# Designing a minibinder against ribonuclease VapC

The target is the bacterial ribonuclease VapC: MTPDVNVLVAAFRSDHPHHIVARPWLEQAVAAVSSGTTLTVMPMVVASFLRLVTSPRIFRSPTPIEQAVDFVDALLAVPGVQLMELGSEWPRLRRLCLDKQFAGNLLPDAWLAAAVVHSGEHLVSFDRDFRKSINRAHFTLLEASA

The starting binder is: MMSPSEREQIKSSLSKLREFMASEPTGDYEYAKERFKAILAKPEDERSEDEADLLDLLRLAFNWP

Structure prediction before any mutation:
């Protein structure tokens, strides 16, 4: 399984409205590695996470970069958690751009979708719009509270 | 099957992650939401480049429509 940036931000920041859902999800995902489940972290998700939680434009009390990096390091240090190597997904992203006319601000999500599908991963996100680019066999929508 | 040492490492890592995730509420969500609403109230062609960028950041951070 691999979390989208909105899941990591929500799990990490207790002042996030989806924290109550995202934190248990991440804790269970890490714990499940002991039983043979994998947790994969996408490089673009790490980059976006670090950018968002450290932003004084978003948070009056942004996370210091040292603390944000330490959180990512703690996650990647878990046995069976891996940072995915990317690049081989380009033919799929190229096809999405040409067939679905993804452009501009849609492209970061299109790349994540291409990486997920190409690698056979399973994306977990709060963003229902991924249903437009990722088959439900490779996508789980987290609901913000019942 | 994981070794006992690997299972212990997972427990230690989970404890560390929980410490990071125990930050205190700051009211930052409500402030960010009011800024989001204020920008959205403007027609798209009247938003500054900085306002458009902030809107994108807030949508990404909070999964807002």
């Amino acid at each position: 399984m691999t979390p989208d940036v909105n899941v990591l931000v929500a799990a990490f920041r207790s002042d996030h409205p989806h924290h109550i859902v995202a934190r248990p999800w991440l804790e269970q995902a890490v714990a499940a590695v002991s039983s043979g489940t994998t947790l994969t972290v996408m490089p673009m998700v790490v980059a976006s996470f670090l950018r968002l939680v450290t932003s004084p434009r978003i948070f009056r009390s942004p996370t210091p970069i040292e603390q944000a990096v330490d959180f990512v390091d703690a996650l990647l240090a878990v046995p069976g958690v891996q940072l995915m190597e990317l690049g081989s997904e380009w033919p799929r992203l190229r096809r999405l751009c040409l067939d679905k006319q993804f452009a501009g601000n849609l492209l970061p999500d299109a790349w994540l979708a291409a990486a997920v599908v190409h690698s056979g991963e399973h994306l977990v996100s709060f963003d229902r719009d991924f249903r437009k680019s990722i088959n439900r066999a490779h996508f789980t929508l987290l609901e913000a509270s019942a | 099957m994981m070794s006992p040492s690997e299972r212990e490492q997972i427990k230690s890592s989970l404890s560390k992650l929980r410490e990071f995730m125990a930050s205190e509420p700051t009211g930052d969500y409500e402030y960010a939401k009011e800024r989001f609403k204020a920008i959205l109230a403007k027609p798209e062609d009247e938003r500054s480049e900085d306002e458009a960028d902030l809107l994108d950041l807030l949508r990404l951070a909070f999964n807002w429509p």

Everything said here about structure and binding comes from computed predictions, not from measurements.

## The binder's outer helices

The first mutant carries Phe20Trp and Met21Phe in the binder's helix 1, and is predicted to hold the target more loosely than the starting design does. Trp20 still lies against target Gln67, Asp70 and Phe71 but loses Phe12. Phe21 reaches target Phe12 and His19, while giving up Glu27, Phe71 and a backbone hydrogen bond to Arg23. Larger rings side by side may fit this surface poorly, and neither is kept.

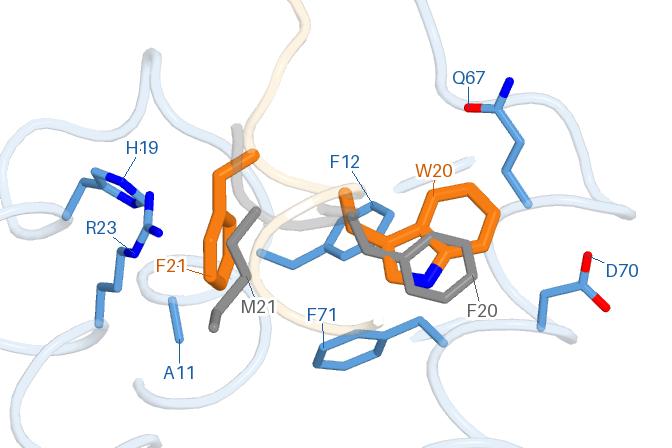
Met21Phe and Phe20Trp near target Ala11, Phe12, Arg23 and Phe71, with old side chains in gray, new ones in orange and target residues in blue. Each close-up shows one of several predicted models, with close polar atoms joined by dashes; only those that persist from model to model count as bonds in the text.

Under Arg18Asn, Asp56Ser and Leu57Trp, predicted affinity drops sharply, and the binder cannot be placed reliably. Before the changes, Arg18 in helix 1 forms a salt bridge with target Glu27. In helix 3, Asp56 hydrogen-bonds to target Asn105, and Leu57 rests on target Leu52 and Ile58. Lost polar contacts or the bulk of tryptophan could be responsible.

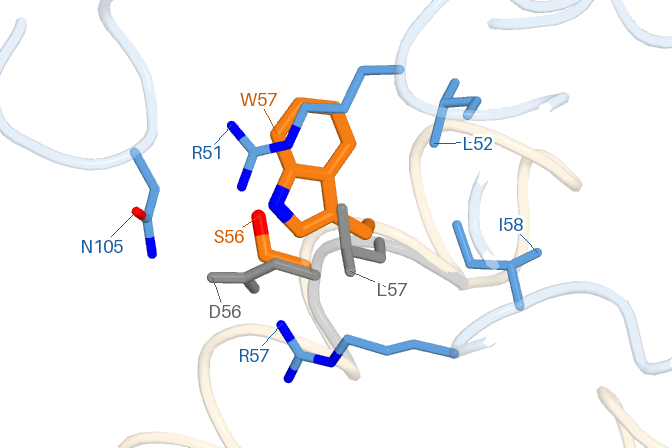
Leu57Trp and Asp56Ser near target Arg51, Leu52, Ile58 and Asn105.

Glu6Arg, Ile10Lys and Glu24Asp together are expected to make a binder far inferior to the starting design, again without a trustworthy bound structure. The original Glu6 and Glu24 only graze the target, whereas Ile10 in helix 1 sits against target Val33, Ser34 and Pro79. A charge on that largely nonpolar patch is the likeliest problem, though it is not tested alone.

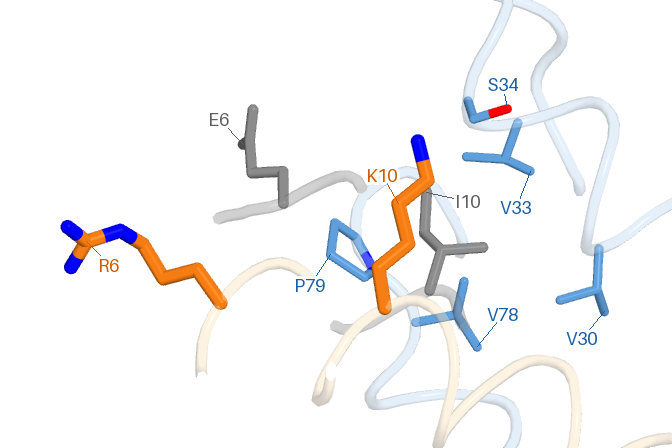
Ile10Lys and Glu6Arg near target Val33, Ser34 and Pro79, with the mutant laid onto the earlier design's pose.

## Helix 3 and its neighbours

After Arg35Phe and Leu57Met, the modelled binder holds on about as tightly as the starting design. Position 35, in helix 2, loses its hydrogen bond to the backbone of target Arg57. Met57 keeps leucine's contacts and adds target Arg51, while binder Asp53 forms salt bridges with both of those arginines. Gains and losses may cancel, and the changes are not adopted.

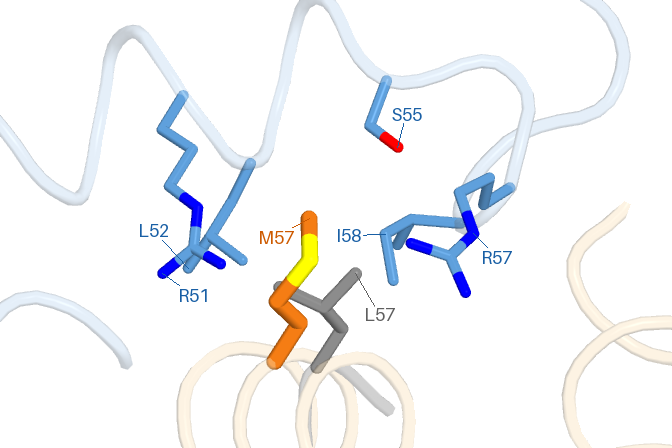
Leu57Met among target Arg51, Leu52, Arg57 and Ile58.

Under Thr26Val and Leu57Asp, computed affinity holds steady. Val26, in the loop after helix 1, touches target Asp15 but cannot make threonine's hydrogen bond to it. Asp57 trades contact with target Ile58 for salt bridges to Arg51 and Arg57. This site offers both nonpolar surface and positive charge, which may be why such different side chains are tolerated. The starting design remains the best design so far.

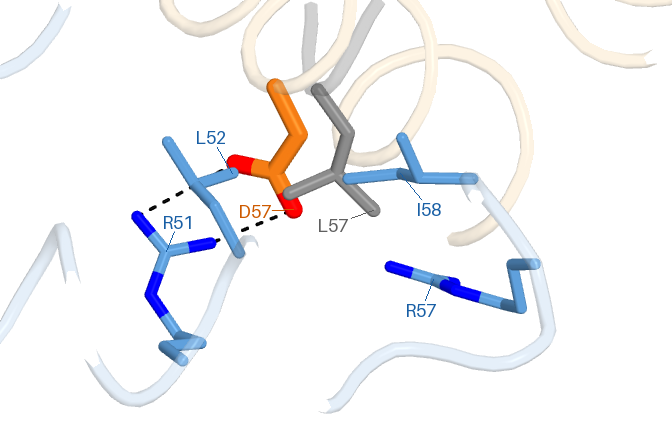
Leu57Asp beside target Arg51, Leu52, Arg57 and Ile58.

Phe20Leu with Phe62Tyr is predicted to give a superior binder, and both changes are carried forward. Leu20 keeps target Asp70 and Phe71 but leaves Phe12 and Gln67. Tyr62, at the end of helix 3, stays against target His16 and Pro17 but leaves Ile58 and Phe59. Binder Lys16 newly touches target Ala74, yet the mutated positions only lose contacts, so the gain has no obvious explanation.

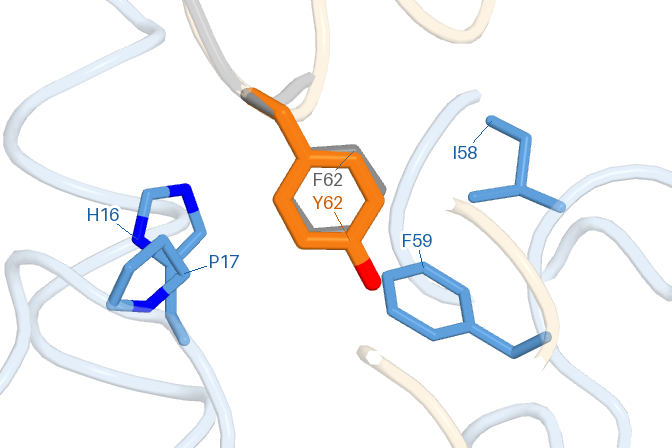
Phe62Tyr near target His16, Pro17, Ile58 and Phe59.

## Helix 1 around Ile10

After Ile10Met, Tyr31Glu and Arg35Val, the binder is predicted to hold on far more loosely than the best design so far. Ile10 nestles against target Val30, Val33, Ser34 and Pro79, whereas Met10 only brushes this patch. In helix 2, Glu31 replaces tyrosine's packing against target Arg60 with a salt bridge, and Val35 loses the hydrogen bond to the target's backbone. Flexible methionine may fill the patch less well than branched isoleucine, but the other changes could contribute.

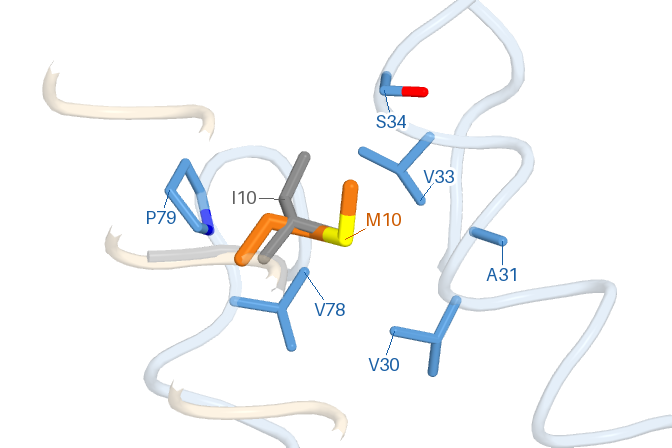
Ile10Met near target Val30, Val33, Ser34 and Pro79.

Under Ile10Leu, Leu17Lys and Asp53Asn, expected affinity falls steeply, and no dependable complex emerges. Asp53 has little contact to lose, but Leu17 in helix 1 lies on target Phe71, Ala74 and Leu75. Lysine would bring a charge onto these hydrophobic residues, a plausible cause, although Ile10 is disturbed here too.

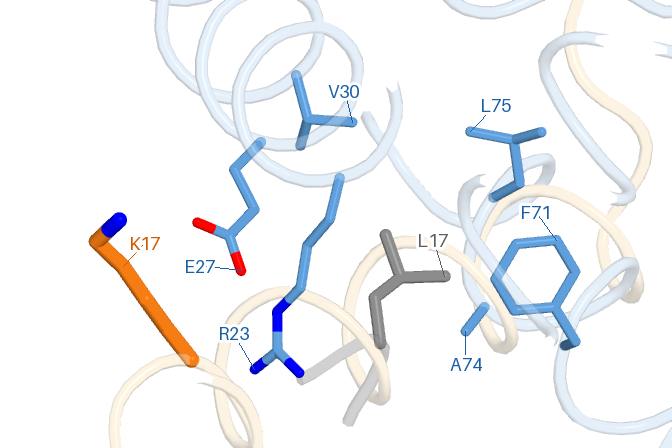
Leu17Lys near target Phe71, Ala74 and Leu75, with the mutant laid onto the earlier design's pose.

## Helix 3 against target Leu52

Glu19Arg, Leu57Asp and Ala61Val are predicted to improve on the best design so far, and all are carried forward. Position 19, in helix 1, makes no lasting target contact before or after. Asp57 gains a salt bridge to target Arg51 and lies against Leu52 and Ile58. Val61 keeps alanine's contacts with those nonpolar residues and its backbone hydrogen bond to target His16. Valine may fill the space better, and Leu57Asp brought no gain in its earlier pairing, but no change is isolated here.

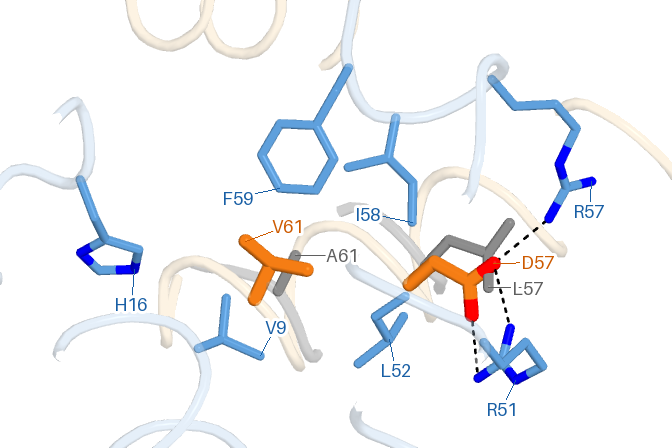
Ala61Val and Leu57Asp near target His16, Arg51, Leu52 and Ile58.

## The end of helix 1 and nearby contacts

After Ser23Ile and Glu24Gln, the modelled binder holds on more tightly than the best design so far, and both changes stay. The old residues lie by target Ser14, with a backbone hydrogen bond from Ser23. Now Ile23, which ends helix 1, leans on target Gln67. Gln24, in the following loop, covers target Phe12 and hydrogen-bonds to Thr63 and Gln67. A neutral amide seems well suited to a spot that combines an aromatic ring with polar partners.

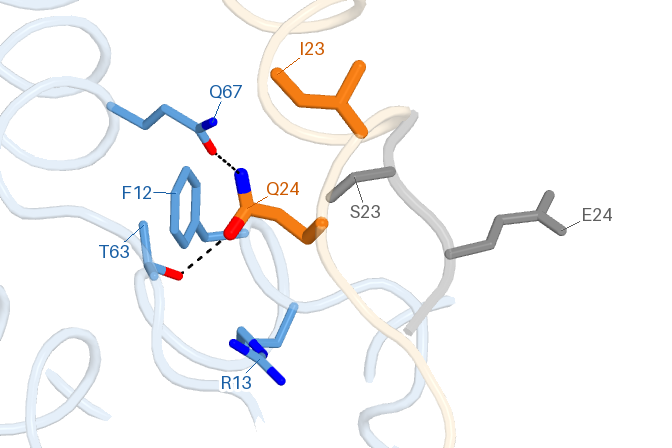
Glu24Gln and Ser23Ile near target Phe12, Thr63 and Gln67, with the old binder laid onto the new pose.

Under Gln24Tyr and Arg35Gln, predicted affinity goes down. Tyr24 touches the same target residues as glutamine and gains a backbone hydrogen bond to Ser14, but the bonds to Thr63 and Gln67 disappear. Binder Leu20 and Ile23 also lose target Gln67, and Gln35 no longer bonds to the target's backbone. Since that last bond was lost at no net cost in the Arg35Phe mutant, position 24 is the stronger suspect.

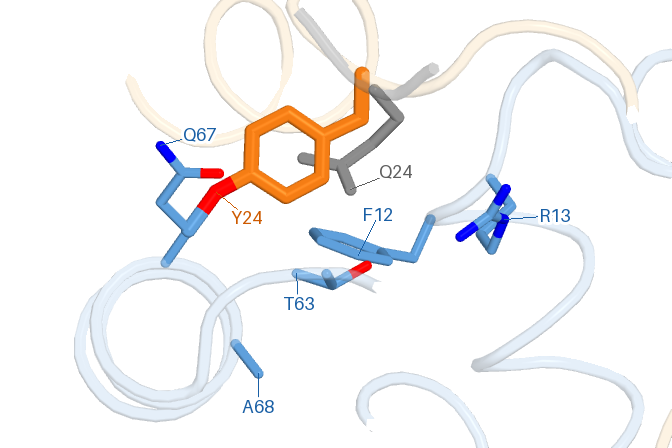
Gln24Tyr near target Phe12, Thr63 and Gln67.

Leu14Tyr with Met21Phe is expected to make a far inferior binder. Tyr14 meets target Glu27 and Val30, just as leucine does. Phe21 keeps methionine's partners and adds target Phe12, Leu26 and Glu27. Further back along helix 1, however, binder Glu6, Ser13 and Lys16 lose their hold on target Pro79 and Ala74. The bulky rings may shift the helix, so added local contact need not help.

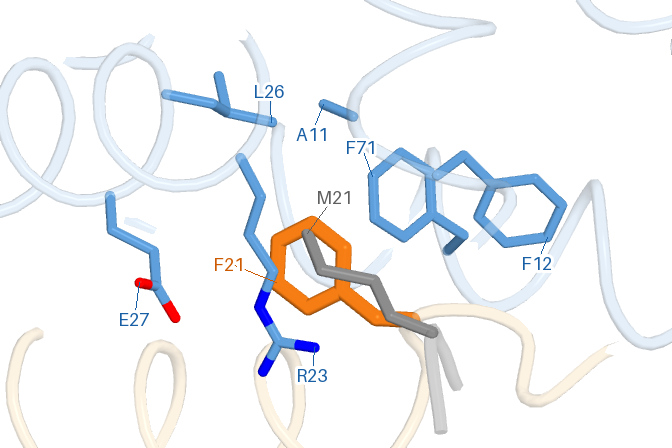
Met21Phe among target Ala11, Phe12, Arg23, Leu26, Glu27 and Phe71.

After Gln24Ile and Val61Ser, the binder is predicted to hold on far more loosely than the best design so far. Ile24 cannot make glutamine's side-chain hydrogen bonds, and it leaves target Phe12 to skim Ser14. Ser61 keeps the backbone bond to target His16 but loses Leu52. A polar site receives a nonpolar residue and a nonpolar site a polar one, and either mismatch could matter.

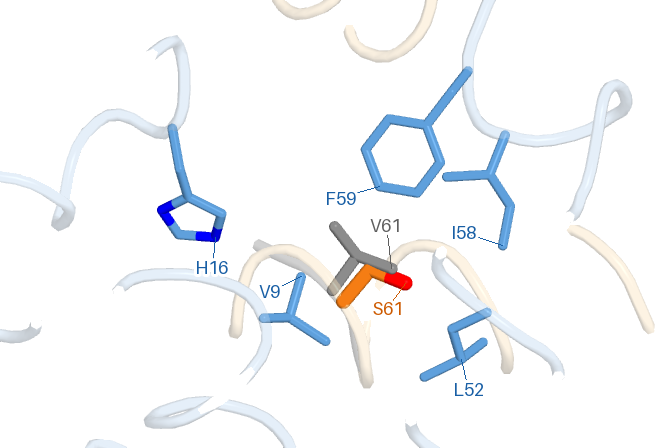
Val61Ser near target His16, Leu52 and Ile58.

## Binder positions 17 and 57

Under Leu17Tyr and Asp57Gln, computed affinity goes down. Tyr17 leaves target Ala74 and reaches toward Arg23, Leu26 and Glu27, hydrogen-bonding to the backbone of Ala11. Binder Met21 loses Ala11, as though displaced. Gln57 retains its nonpolar contacts but lacks the salt bridges to target Arg51 and Arg57. Position 57 has already tolerated uncharged residues, so tyrosine is the likelier cause.

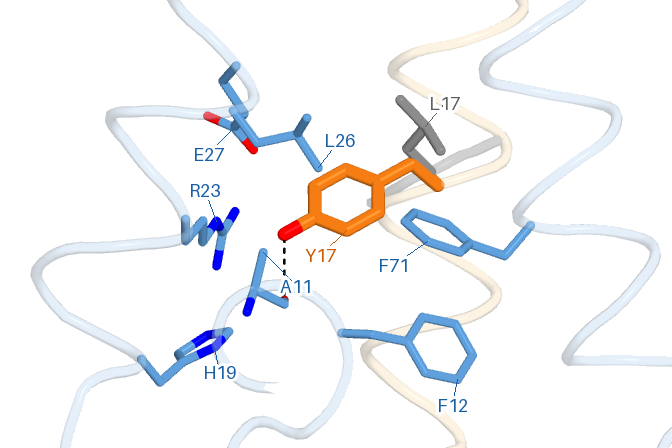
Leu17Tyr near target Ala11, Arg23, Leu26, Glu27 and Phe71.

Leu17Ile with Pro25Ala is predicted to be inferior to the best design so far. Ile17 keeps target Ala74 and gains Val30 and Leu75, but loses Phe71. Ala25 leaves proline's place against target Ser61 for Ser14 and Asp15, and binder Leu20 and Ile23 lose target Gln67. Side-chain shape may matter at position 17, or the loop may need proline's rigidity.

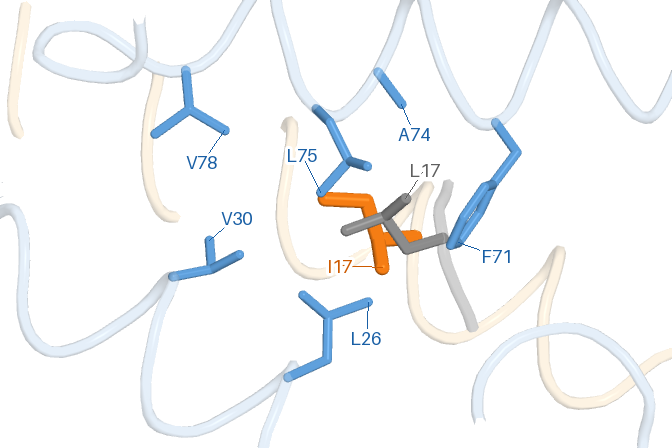
Leu17Ile near target Val30, Phe71, Ala74 and Leu75.

After Gln9His and Asp57Asn, the modelled binder holds on about as tightly as the best design so far, which stays in place. His9, early in helix 1, keeps target Pro79 but loses Ala77. Asn57 replaces the salt bridges with a hydrogen bond to target Arg51 and still rests on Leu52 and Ile58. A negative charge therefore seems optional here.

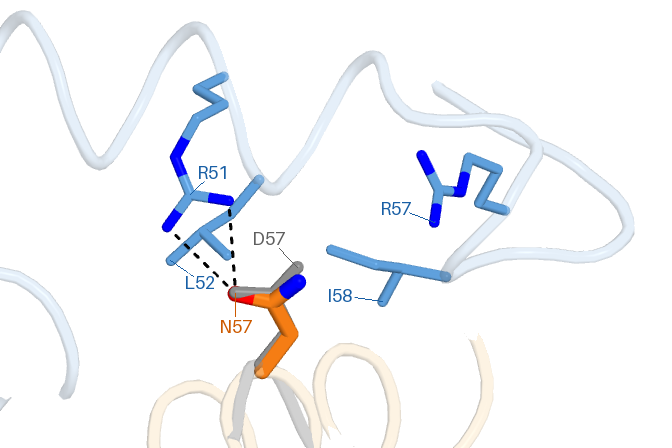
Asp57Asn beside target Arg51, Leu52, Arg57 and Ile58.

Under Met2Leu and Asp57Glu, predicted affinity holds steady, and neither change is adopted. Leu2, near the binder's N-terminus, keeps target Ser34 but loses Val33. The longer Glu57 preserves the salt bridges and the contact with target Ile58, though it leaves Leu52. Both positions appear to accept these conservative changes.

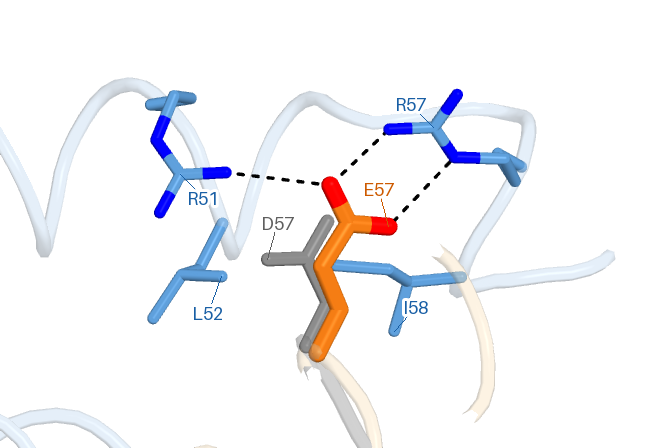
Asp57Glu beside target Arg51, Leu52, Arg57 and Ile58.

Leu17Asp with Leu58Phe is expected to make the binder far inferior to the best design so far. Phe58 in helix 3 makes fuller contact with target Ile58 than leucine does. Asp17, however, abandons target Phe71 and Ala74, making just a backbone hydrogen bond to Arg23. The start of the binder also loses target Val33 and Pro79. A carboxylate is costly to bury, which probably drives helix 1 out of position.

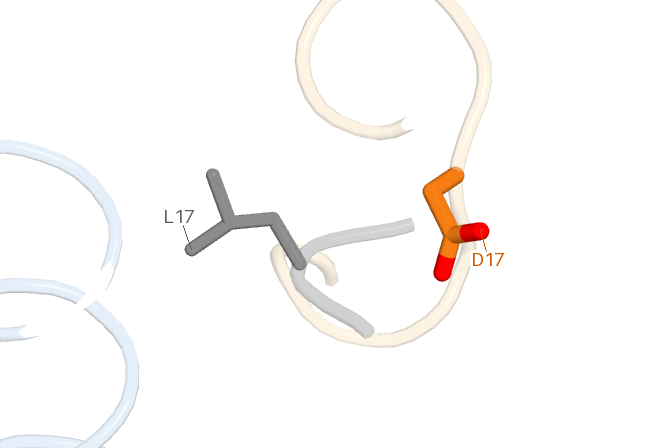
Leu17Asp, with the old binder laid onto the new pose and no target residue close enough to be drawn.

## The whole interface

The best design overall carries Glu19Arg, Phe20Leu, Ser23Ile, Glu24Gln, Leu57Asp, Ala61Val and Phe62Tyr. It has a confidently modelled interface and is predicted to bind far better than the starting design.

Its sequence is: MMSPSEREQIKSSLSKLRRLMAIQPTGDYEYAKERFKAILAKPEDERSEDEADLLDDLRLVYNWP

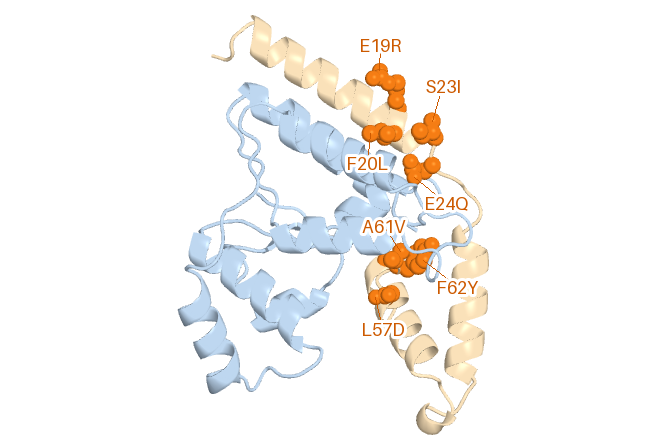
The whole final complex, with the target in pale blue, the binder in pale orange and side chains that differ from the start as orange spheres.

Because the changes always come in groups, preferences at single positions are inferences. Along helix 1, the predictions favor medium-sized nonpolar side chains: Ile10 against target Ser34 and Pro79, and Leu17, Leu20 and Met21 around target Phe71. Every mutant that replaces Ile10, Leu17 or Met21 fares worse, even with a similar residue. Charges at positions 10 and 17 and larger rings at 14, 17, 20 and 21 look best avoided.

Where helix 1 ends, the predictions favor Ile23 followed by Gln24, whose amide can hydrogen-bond to target Thr63 and Gln67 while lying on Phe12. Mutants with aspartate, tyrosine or isoleucine at position 24 all do worse.

In helix 3, the predictions favor a small hydrophobic residue such as Val61 against target Leu52, rather than serine, and an aromatic Tyr62 against target His16 and Pro17. Position 57 is more permissive: acidic, small amide and aliphatic side chains can all sit beside target Arg51, Leu52 and Ile58, while tryptophan remains suspect.